The site on this DUF6966 domain-containing protein, from Betaproteobacteria, mixes several kinds of chemistry. Methionines and a tryptophan offer greasy surface, acidic side chains sit nearby, and a glycine-rich loop presents backbone that must trade water for protein when a partner arrives. The binder, a nanobody, has to accommodate all of these at once.

The target sequence: MMKTQETQATLTRMAELLRIGEINDWAIALESLGKEMAVDPNRASAKILAMYGGMGSLNDLILYRAGQPLTKENAELDALRAKLHALCHG

The starting nanobody: QVQLQESGGGLVQPGGSLRLSCAASGSVSGINPMGWYRQAPGKQRELVAAIIGEGQIKYADSVKGRFTISRDNAKNTVYLQMNSLKPEDTAVYYCTAFDLRTALNYWGQGTQVTVSS

Modelled complex:
């Protein structure tokens, strides 16, 4: 389904941004979810949505380099977080 | 499966300090983030402090500057140092942990903190 491919692309780009900001454990999790989308998209979508609602959620992450926020990268990450949520919700 | 064991709650006078501990055991390799929520009687549960992986920390505005969260990764234990306690800090404090691999949330049983003269 086109929605699955778009979700995978969104996860891939978000993981790239997270690695630029050295938030590697979250990047690994999103990369793994991208692979799961191909196999079990409903389960993967549920796991993604769980990342928005908890303590220290996906929405709380900020990208830094040498103690300075990465303005462009954070703006892109913000847009991708909103897109990902919409894709998984419906 | 992950178990969370909390300790350190109690009764303290205003201006006092307490240190909460929460040890995670079981299948802990994917646990990130970890932190604390609290719930006062008649109020909704609210985030107090969390460690979000790679050293990013979030505090509720109401506790910033008074509370400090830290983590000992070798022990999978998170600590909450609570200084300058106020009656408004009275609540049950819950340790929480999220497993990034499974997307499962874990909660401790809660520990009571009471700030009263």
């Amino acid at each position: 389904m086109m929605k699955t491919q778009e979700t995978q692309a969104t996860l891939t780009r978000m993981a790239e941004l997270l690695r630029i900001g050295e938030i590697n454990d979250w990047a690994i999790a999103l990369e793994s979810l991208g692979k799961e989308m191909a196999v079990d998209p409903n389960r993967a979508s549920a796991k993604i949505l769980a990342m928005y609602g908890g303590m220290g959620s996906l929405n709380d992450l900020i990208l830094y380099r040498a103690g300075q926020p990465l303005t462009k990268e954070n703006a892109e990450l913000d847009a991708l977080r909103a897109k990902l949520h919409a894709l998984c919700h419906g | 499966q992950v178990q969370l064991q909390e300790s350190g709650g109690g009764l303290v006078q205003p201006g006092g300090s307490l240190r909460l501990s929460c040890a995670a055991s079981g299948s802990v390799s994917g646990i990130n983030p970890m932190g604390w929520y609290r719930q006062a009687p008649g109020k909704q549960r609210e985030l107090v402090a969390a460690i979000i992986g790679e050293g990013q920390i979030k505090y509720a505005d109401s506790v910033k500057g008074r509370f400090t969260i830290s983590r000992d990764n070798a022990k999978n234990t998170v600590y909450l140092q609570m200084n300058s306690l106020k009656p408004e800090d009275t609540a049950v404090y819950y340790c929480t942990a999220f497993d990034l691999r499974t997307a499962l949330n874990y909660w401790g049983q809660g520990t009571q903190v009471t700030v009263s003269s």

Numbering runs sequentially along each chain, not by an antibody convention. All structures and outcomes here are computed predictions, plausible but unverified by measurement. Each step modifies the working design, the best so far, and is compared with it. Replacements are always in the binder.

The first step makes K58E and T102G. K58, in CDR2, packs against target D60 and forms a salt bridge with it, while T102, in CDR3, only grazes target K47. After these replacements, the binder is predicted to bind far more loosely. No reliable bound arrangement emerges. Turning an attraction to D60 into a repulsion is a plausible cause, though the glycine may also loosen CDR3. The starting nanobody remains the working design.

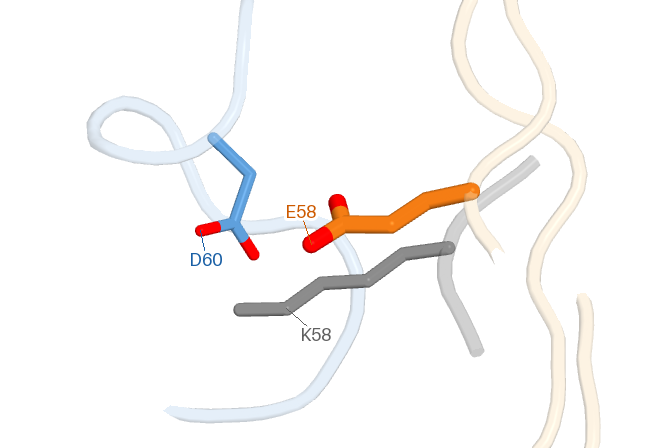
K58E beside target D60, with the old side chain in gray, the new one in orange and target residues in blue. Only one of the repeated predictions is pictured each time, with dashes for its possible hydrogen bonds; the description keeps to bonds found in a majority of the models.

Next come P33Y and F98L. P33, in CDR1, rests on target M55, and F98, in CDR3, lies against target A50 and M51. The predicted effect on binding is strongly unfavorable. The model cannot place the variant with confidence, and it is dropped. Tyrosine may be too bulky for the proline's space, and leucine may cover less of the target than the ring does.

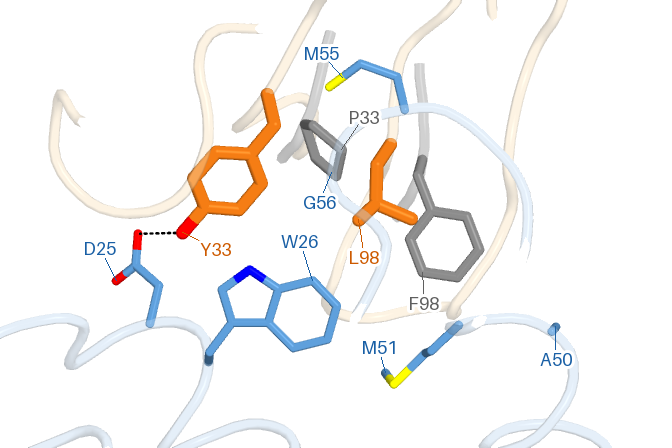
P33Y and F98L with target D25, W26, A50, M51, M55 and G56.

Consider P33V with F98I, again changing the binder's contacts with target M55, A50 and M51. The pair is expected to hurt binding badly. No convincing complex forms, and neither replacement stays. Both new residues are hydrophobic, so greasiness alone seems insufficient. Their branching close to the backbone may suit these loops poorly.

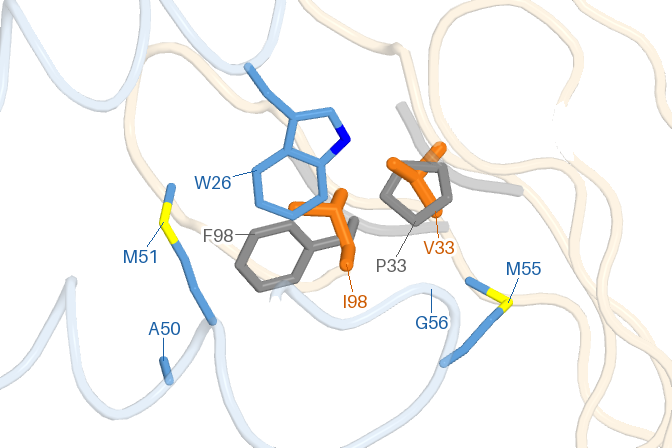
P33V and F98I with target W26, A50, M51, M55 and G56.

N32D and A103G follow. N32, in CDR1, hydrogen-bonds to target D25, and A103, in CDR3, sits against target K47. With both in place, modelled binding is much weaker. The docking is uncertain and the pair is discarded. Aspartate would put a negative charge next to D25, while glycine removes the methyl group that meets K47; either could be responsible.

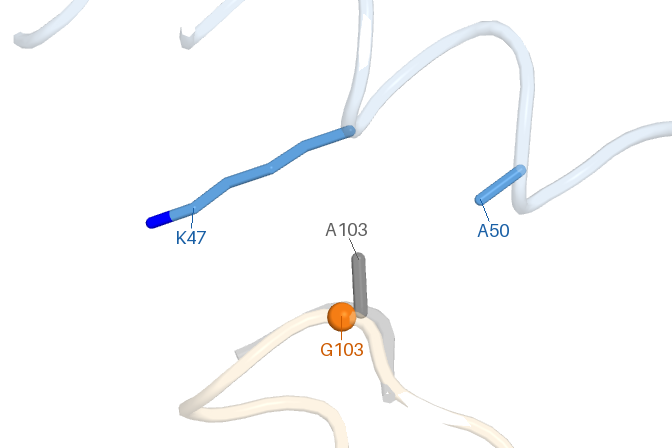
A103G, overlaid on the earlier design's pose, with target K47 and A50.

T102R and A103R change neighboring CDR3 residues, the former brushing target K47 and the latter packed against it. The computed effect on binding is very unfavorable. There is no dependable pose, and the working design stands. Long, positive side chains beside a lysine probably bring both repulsion and crowding.

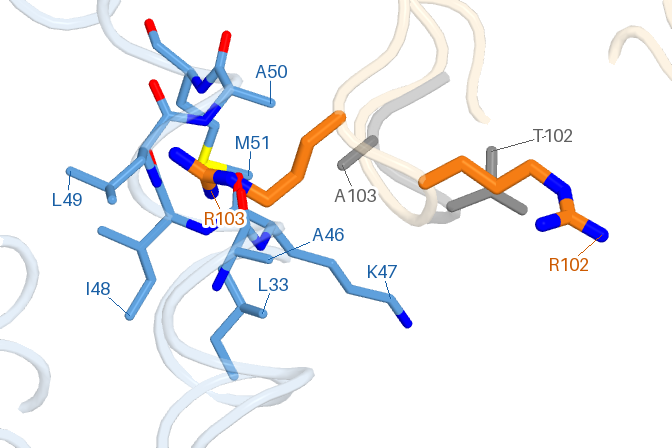
T102R and A103R, overlaid on the earlier design's pose, with target L33, K47, A50, M51 and their neighbors.

Take P33G with T102S, where the proline contacts target M55 and the threonine hardly reaches target K47. These replacements are predicted to harm binding greatly. The variant finds no clear seat and is set aside. Serine is a mild change, so suspicion falls on glycine, which gives up both the packing and the rigidity of proline, although the step does not separate them.

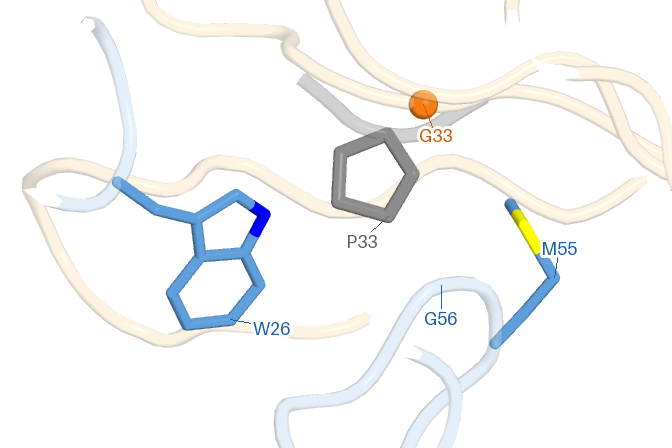
P33G with target W26, M55 and G56.

The next step pairs A50G with L100I. Binder A50, in CDR2, touches target M55, and L100, in CDR3, lies on target D25 and W26. After this step, the binder is expected to bind more loosely. Its position on the target is unresolved, and the pair is not kept. Losing a methyl group may leave a gap beside M55, and isoleucine may fit W26 less well than leucine.

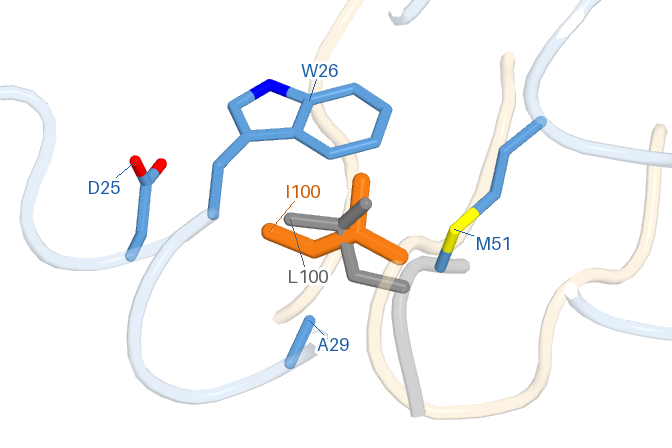
L100I with target D25, W26, A29 and M51.

A50P and L100I revisit the same binder residues, the alanine against target M55 and the leucine against target D25 and W26. The predicted effect is heavily unfavorable. Again no trustworthy complex appears, and nothing carries forward. Because L100I is shared with the previous step, the larger loss suggests that proline is more disruptive than glycine at binder position 50, perhaps because it cannot donate a backbone hydrogen bond within its strand.

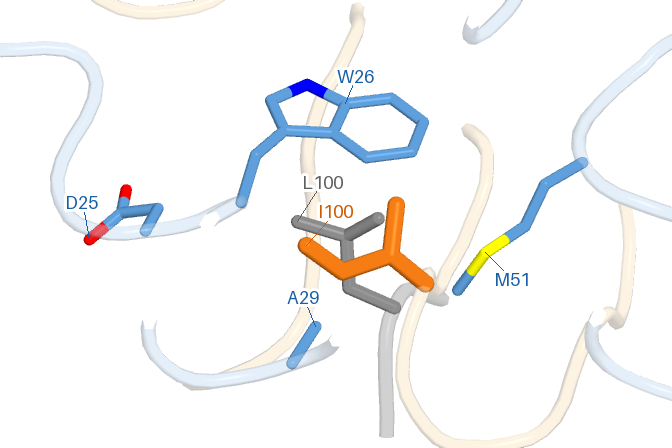
L100I in this variant, with target D25, W26, A29 and M51.

Now for F98S and L100Y, which replace the CDR3 ring on target A50 and M51 and the leucine on target D25 and W26. They are predicted to weaken binding severely. The model settles on no pose, so both are dropped. Serine is probably too short to reach what phenylalanine touches, and tyrosine may crowd the tryptophan.

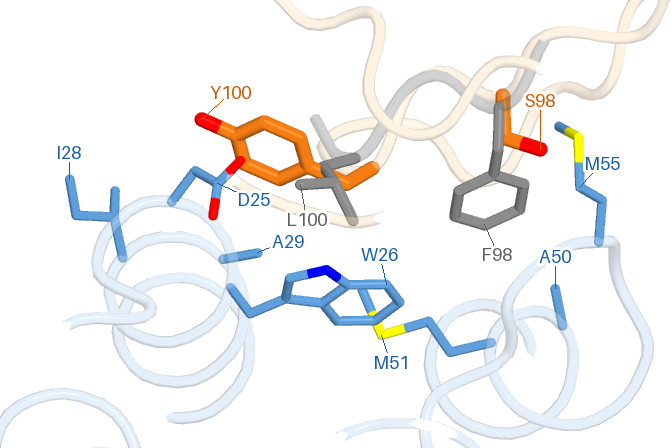
F98S and L100Y, overlaid on the earlier design's pose, with target D25, W26, A29, A50, M51 and M55.

Q56T is then combined with L100I. Q56, in CDR2, hydrogen-bonds to the backbone of target I62, and L100 rests on target D25 and W26. After the change, computed binding is far looser. No secure pose results, and the pair is rejected. Threonine may fall short of I62. L100I has now featured in several losses, which makes it suspect, though it never appears alone.

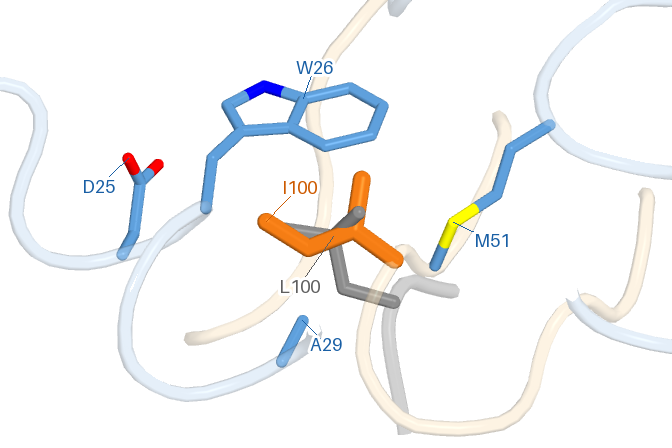
L100I with the surrounding target residues D25, W26, A29 and M51.

G53L and E54R both fall in CDR2. Binder G53 has no consistent contact, while E54 packs on target I23 and lies near the like charge of target D25. The modelled effect on binding is sharply unfavorable. The variant cannot be placed reliably and is not retained. The earlier contacts do not explain this, since arginine should relieve the repulsion from D25.

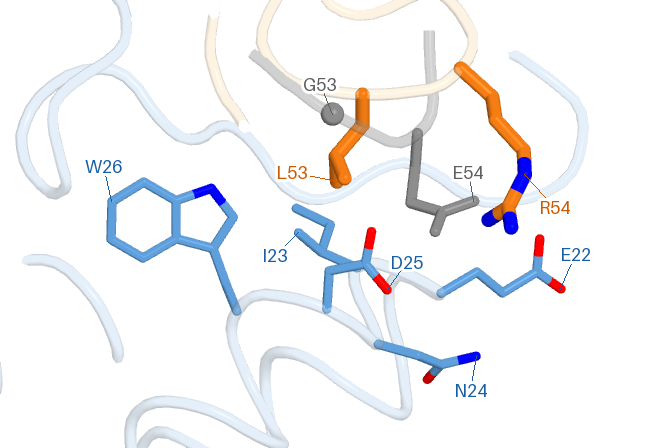
G53L and E54R with target E22, I23, N24, D25 and W26.

Turn to P33A and I52D. P33 meets target M55, while I52, in CDR2, packs on target G56 and L61 and makes a backbone hydrogen bond with target W26. The pair is expected to damage binding considerably. No credible complex emerges, and the working design is unchanged. Aspartate would bring a charge into a largely nonpolar contact near target D60, and alanine may add to the cost by relaxing CDR1.

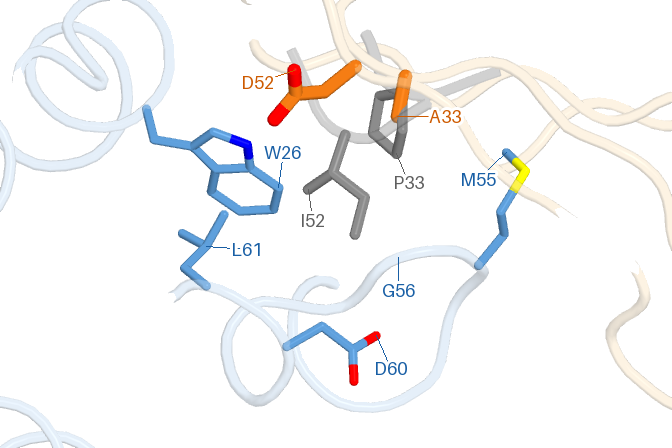
P33A and I52D, overlaid on the earlier design's pose, with target W26, M55, G56, D60 and L61.

E54K and Q56I replace the glutamate near target I23 and D25 and the glutamine bonded to the backbone of target I62. After these replacements, the binder is predicted to bind about as before. K54 has no lasting contact, and I56 packs on target L61. Elsewhere, binder P33 gains target G56 and framework L47 leaves target M55. Lost and gained interactions may cancel, and evidently neither original side chain is indispensable in this combination. The pair is not adopted.

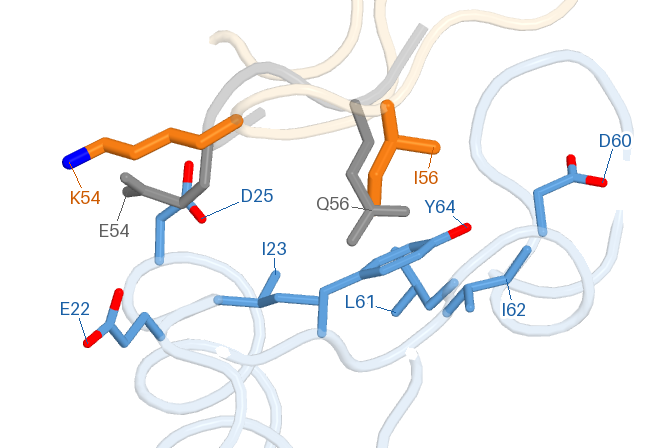
E54K and Q56I with target E22, I23, D25, D60, L61, I62 and Y64.

The following step makes N32G and L104E. N32 holds the hydrogen bond to target D25, and L104, in CDR3, makes no regular contact. The predicted effect on binding is strongly favorable, and this variant becomes the working design. G32 only skims D25, and E104 stays clear of the target. Binder P33 gains target G56 and binder Q56 gains target L61, while binder Y37 and L47 stop packing on target M55 and binder E54 leaves target I23. These contacts do not readily account for the gain. Glycine may let CDR1 settle differently, or glutamate may suit an exposed position better than leucine; neither can be credited alone.

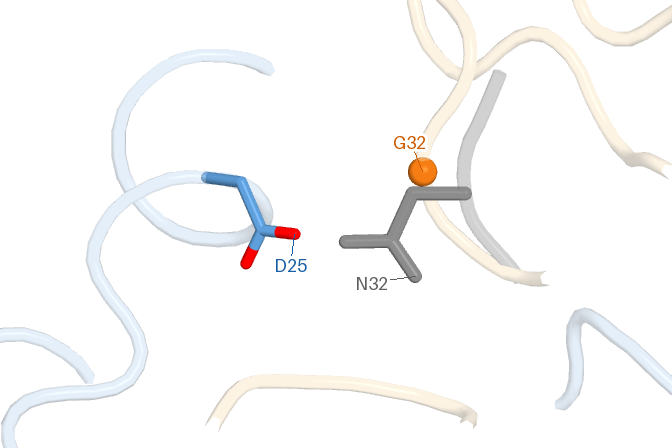
N32G beside target D25.

On this background come P33M and A103Y. P33 now packs on target W26, M55 and G56, and A103 on target K47. Together, the replacements are predicted to hurt binding a great deal, and they are dropped. Y103 hydrogen-bonds to the backbone of target A29 and packs on target A29, L33, K47 and M51, but M33 keeps only G56. Binder A50 loses target M55, binder Q56 loses target L61, and the backbone bond to target W26 passes from binder I52 to G32. Binder Y37 regains M55 and I52 gains L61. The tyrosine's broad contact may come at the expense of the central fit, or the missing proline may be the problem.

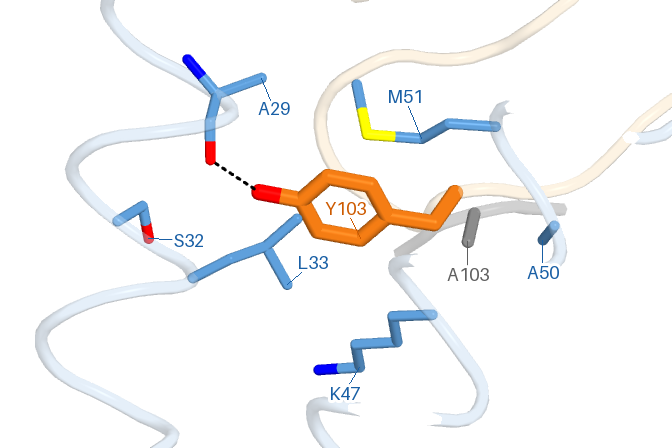
A103Y with target A29, S32, L33, K47, A50 and M51.

G35D and T96W both concern target M55, which binder G35, in CDR1, touches lightly and T96, in CDR3, packs against. After this step, binding is expected to be much looser. The model gives no firm pose, and the pair is abandoned. These small residues probably leave room for the methionine, room that a carboxylate and a large ring would take away.

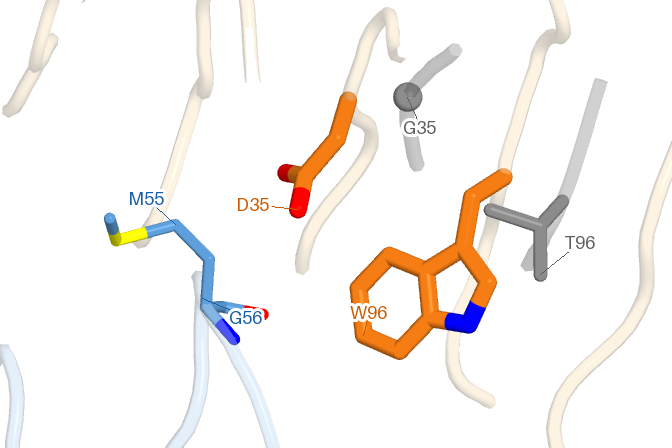
G35D and T96W with target M55 and G56.

Next are G53W and F98R. Binder G53 lightly brushes target D25 and W26, and F98 now packs on target M51 and G56. The computed effect on binding is favorable, and both replacements enter the working design. W53 packs on target E22 and I23, while R98 hydrogen-bonds to the backbone of target A50, G53 and G56. Binder Y37 returns to target M55, A103 adds target M51, and Q56 trades packing on target L61 for a bond to the backbone of target D60; binder I52 stops packing on target W26. Arginine's long reach and hydrogen-bond donors plausibly suit backbone carbonyls, and tryptophan covers additional surface. Their separate shares are unknown.

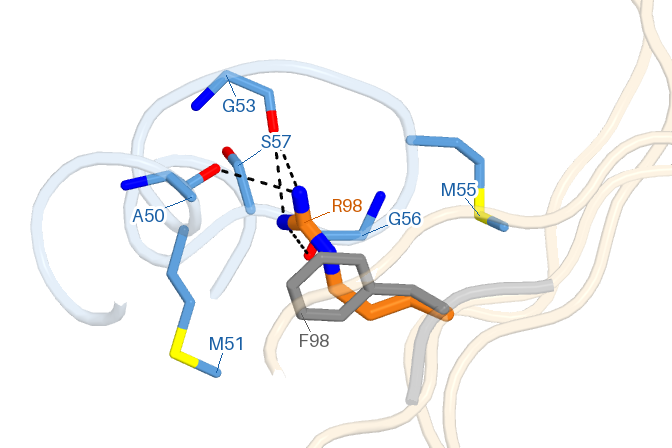
F98R with target A50, M51, G53, M55, G56 and S57.

Consider I52L and R98I. I52 packs on target D60 and makes its backbone bond with target W26, and R98 engages the backbone of target A50, G53 and G56. The replacements are predicted to impair binding severely. No well-defined complex remains, and neither is kept. Isoleucine's side chain cannot supply arginine's hydrogen bonds, a likely cost, and leucine may also change how CDR2 sits.

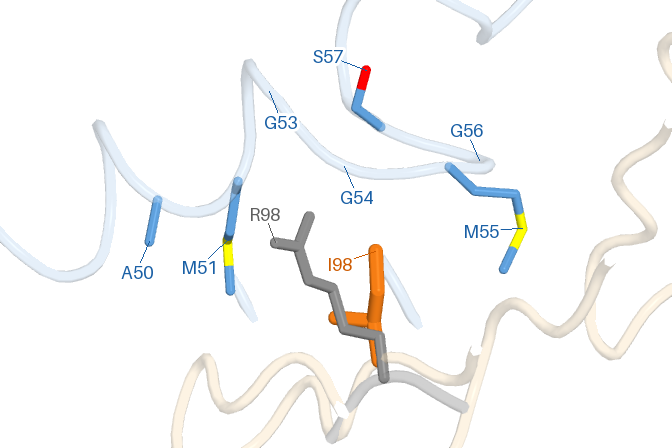
R98I with target A50, M51, G53, G54, M55, G56 and S57.

The best design overall carries N32G, G53W, F98R and L104E. It is predicted to bind far better than the start, with moderate confidence in the modelled interface.

Its sequence: QVQLQESGGGLVQPGGSLRLSCAASGSVSGIGPMGWYRQAPGKQRELVAAIIWEGQIKYADSVKGRFTISRDNAKNTVYLQMNSLKPEDTAVYYCTARDLRTAENYWGQGTQVTVSS

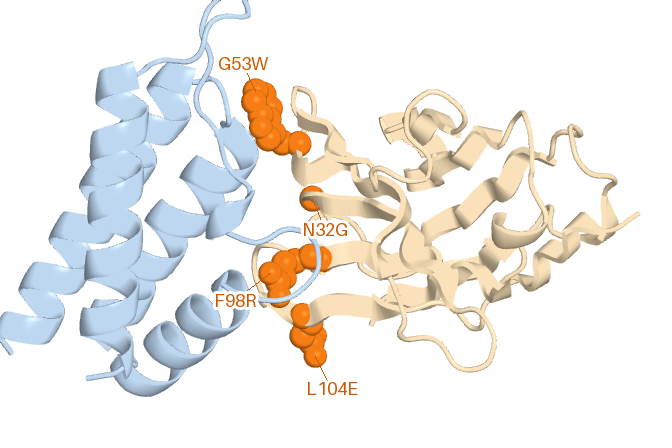
The final complex, with the target in pale blue, the binder in pale orange and side chains that differ from the start as orange spheres.

The predictions favor a binder that encloses target M55, using P33, Y37, A50 and T96 for packing, a small residue at 35 for room, and N105 to bond to the methionine's backbone. Every variant that loses P33 fares poorly, though always with a second replacement. At binder position 98, a long hydrogen-bond donor suits the target's glycine-rich loop; phenylalanine is workable, whereas leucine, isoleucine and serine appear only in losing pairs.

Around this center, the model favors binder I52 and L100 at target W26, a positive K58 and the polar Q56 near target D60, a broad ring at binder 53 over target E22 and I23, and a compact A103 against target K47 and M51. G32 and E104 are favored together, with little direct contact. Since all replacements come in pairs, the cautions are inferences: avoid acids facing target D25 or D60, arginines beside target K47, and bulk or charge in the space around target M55.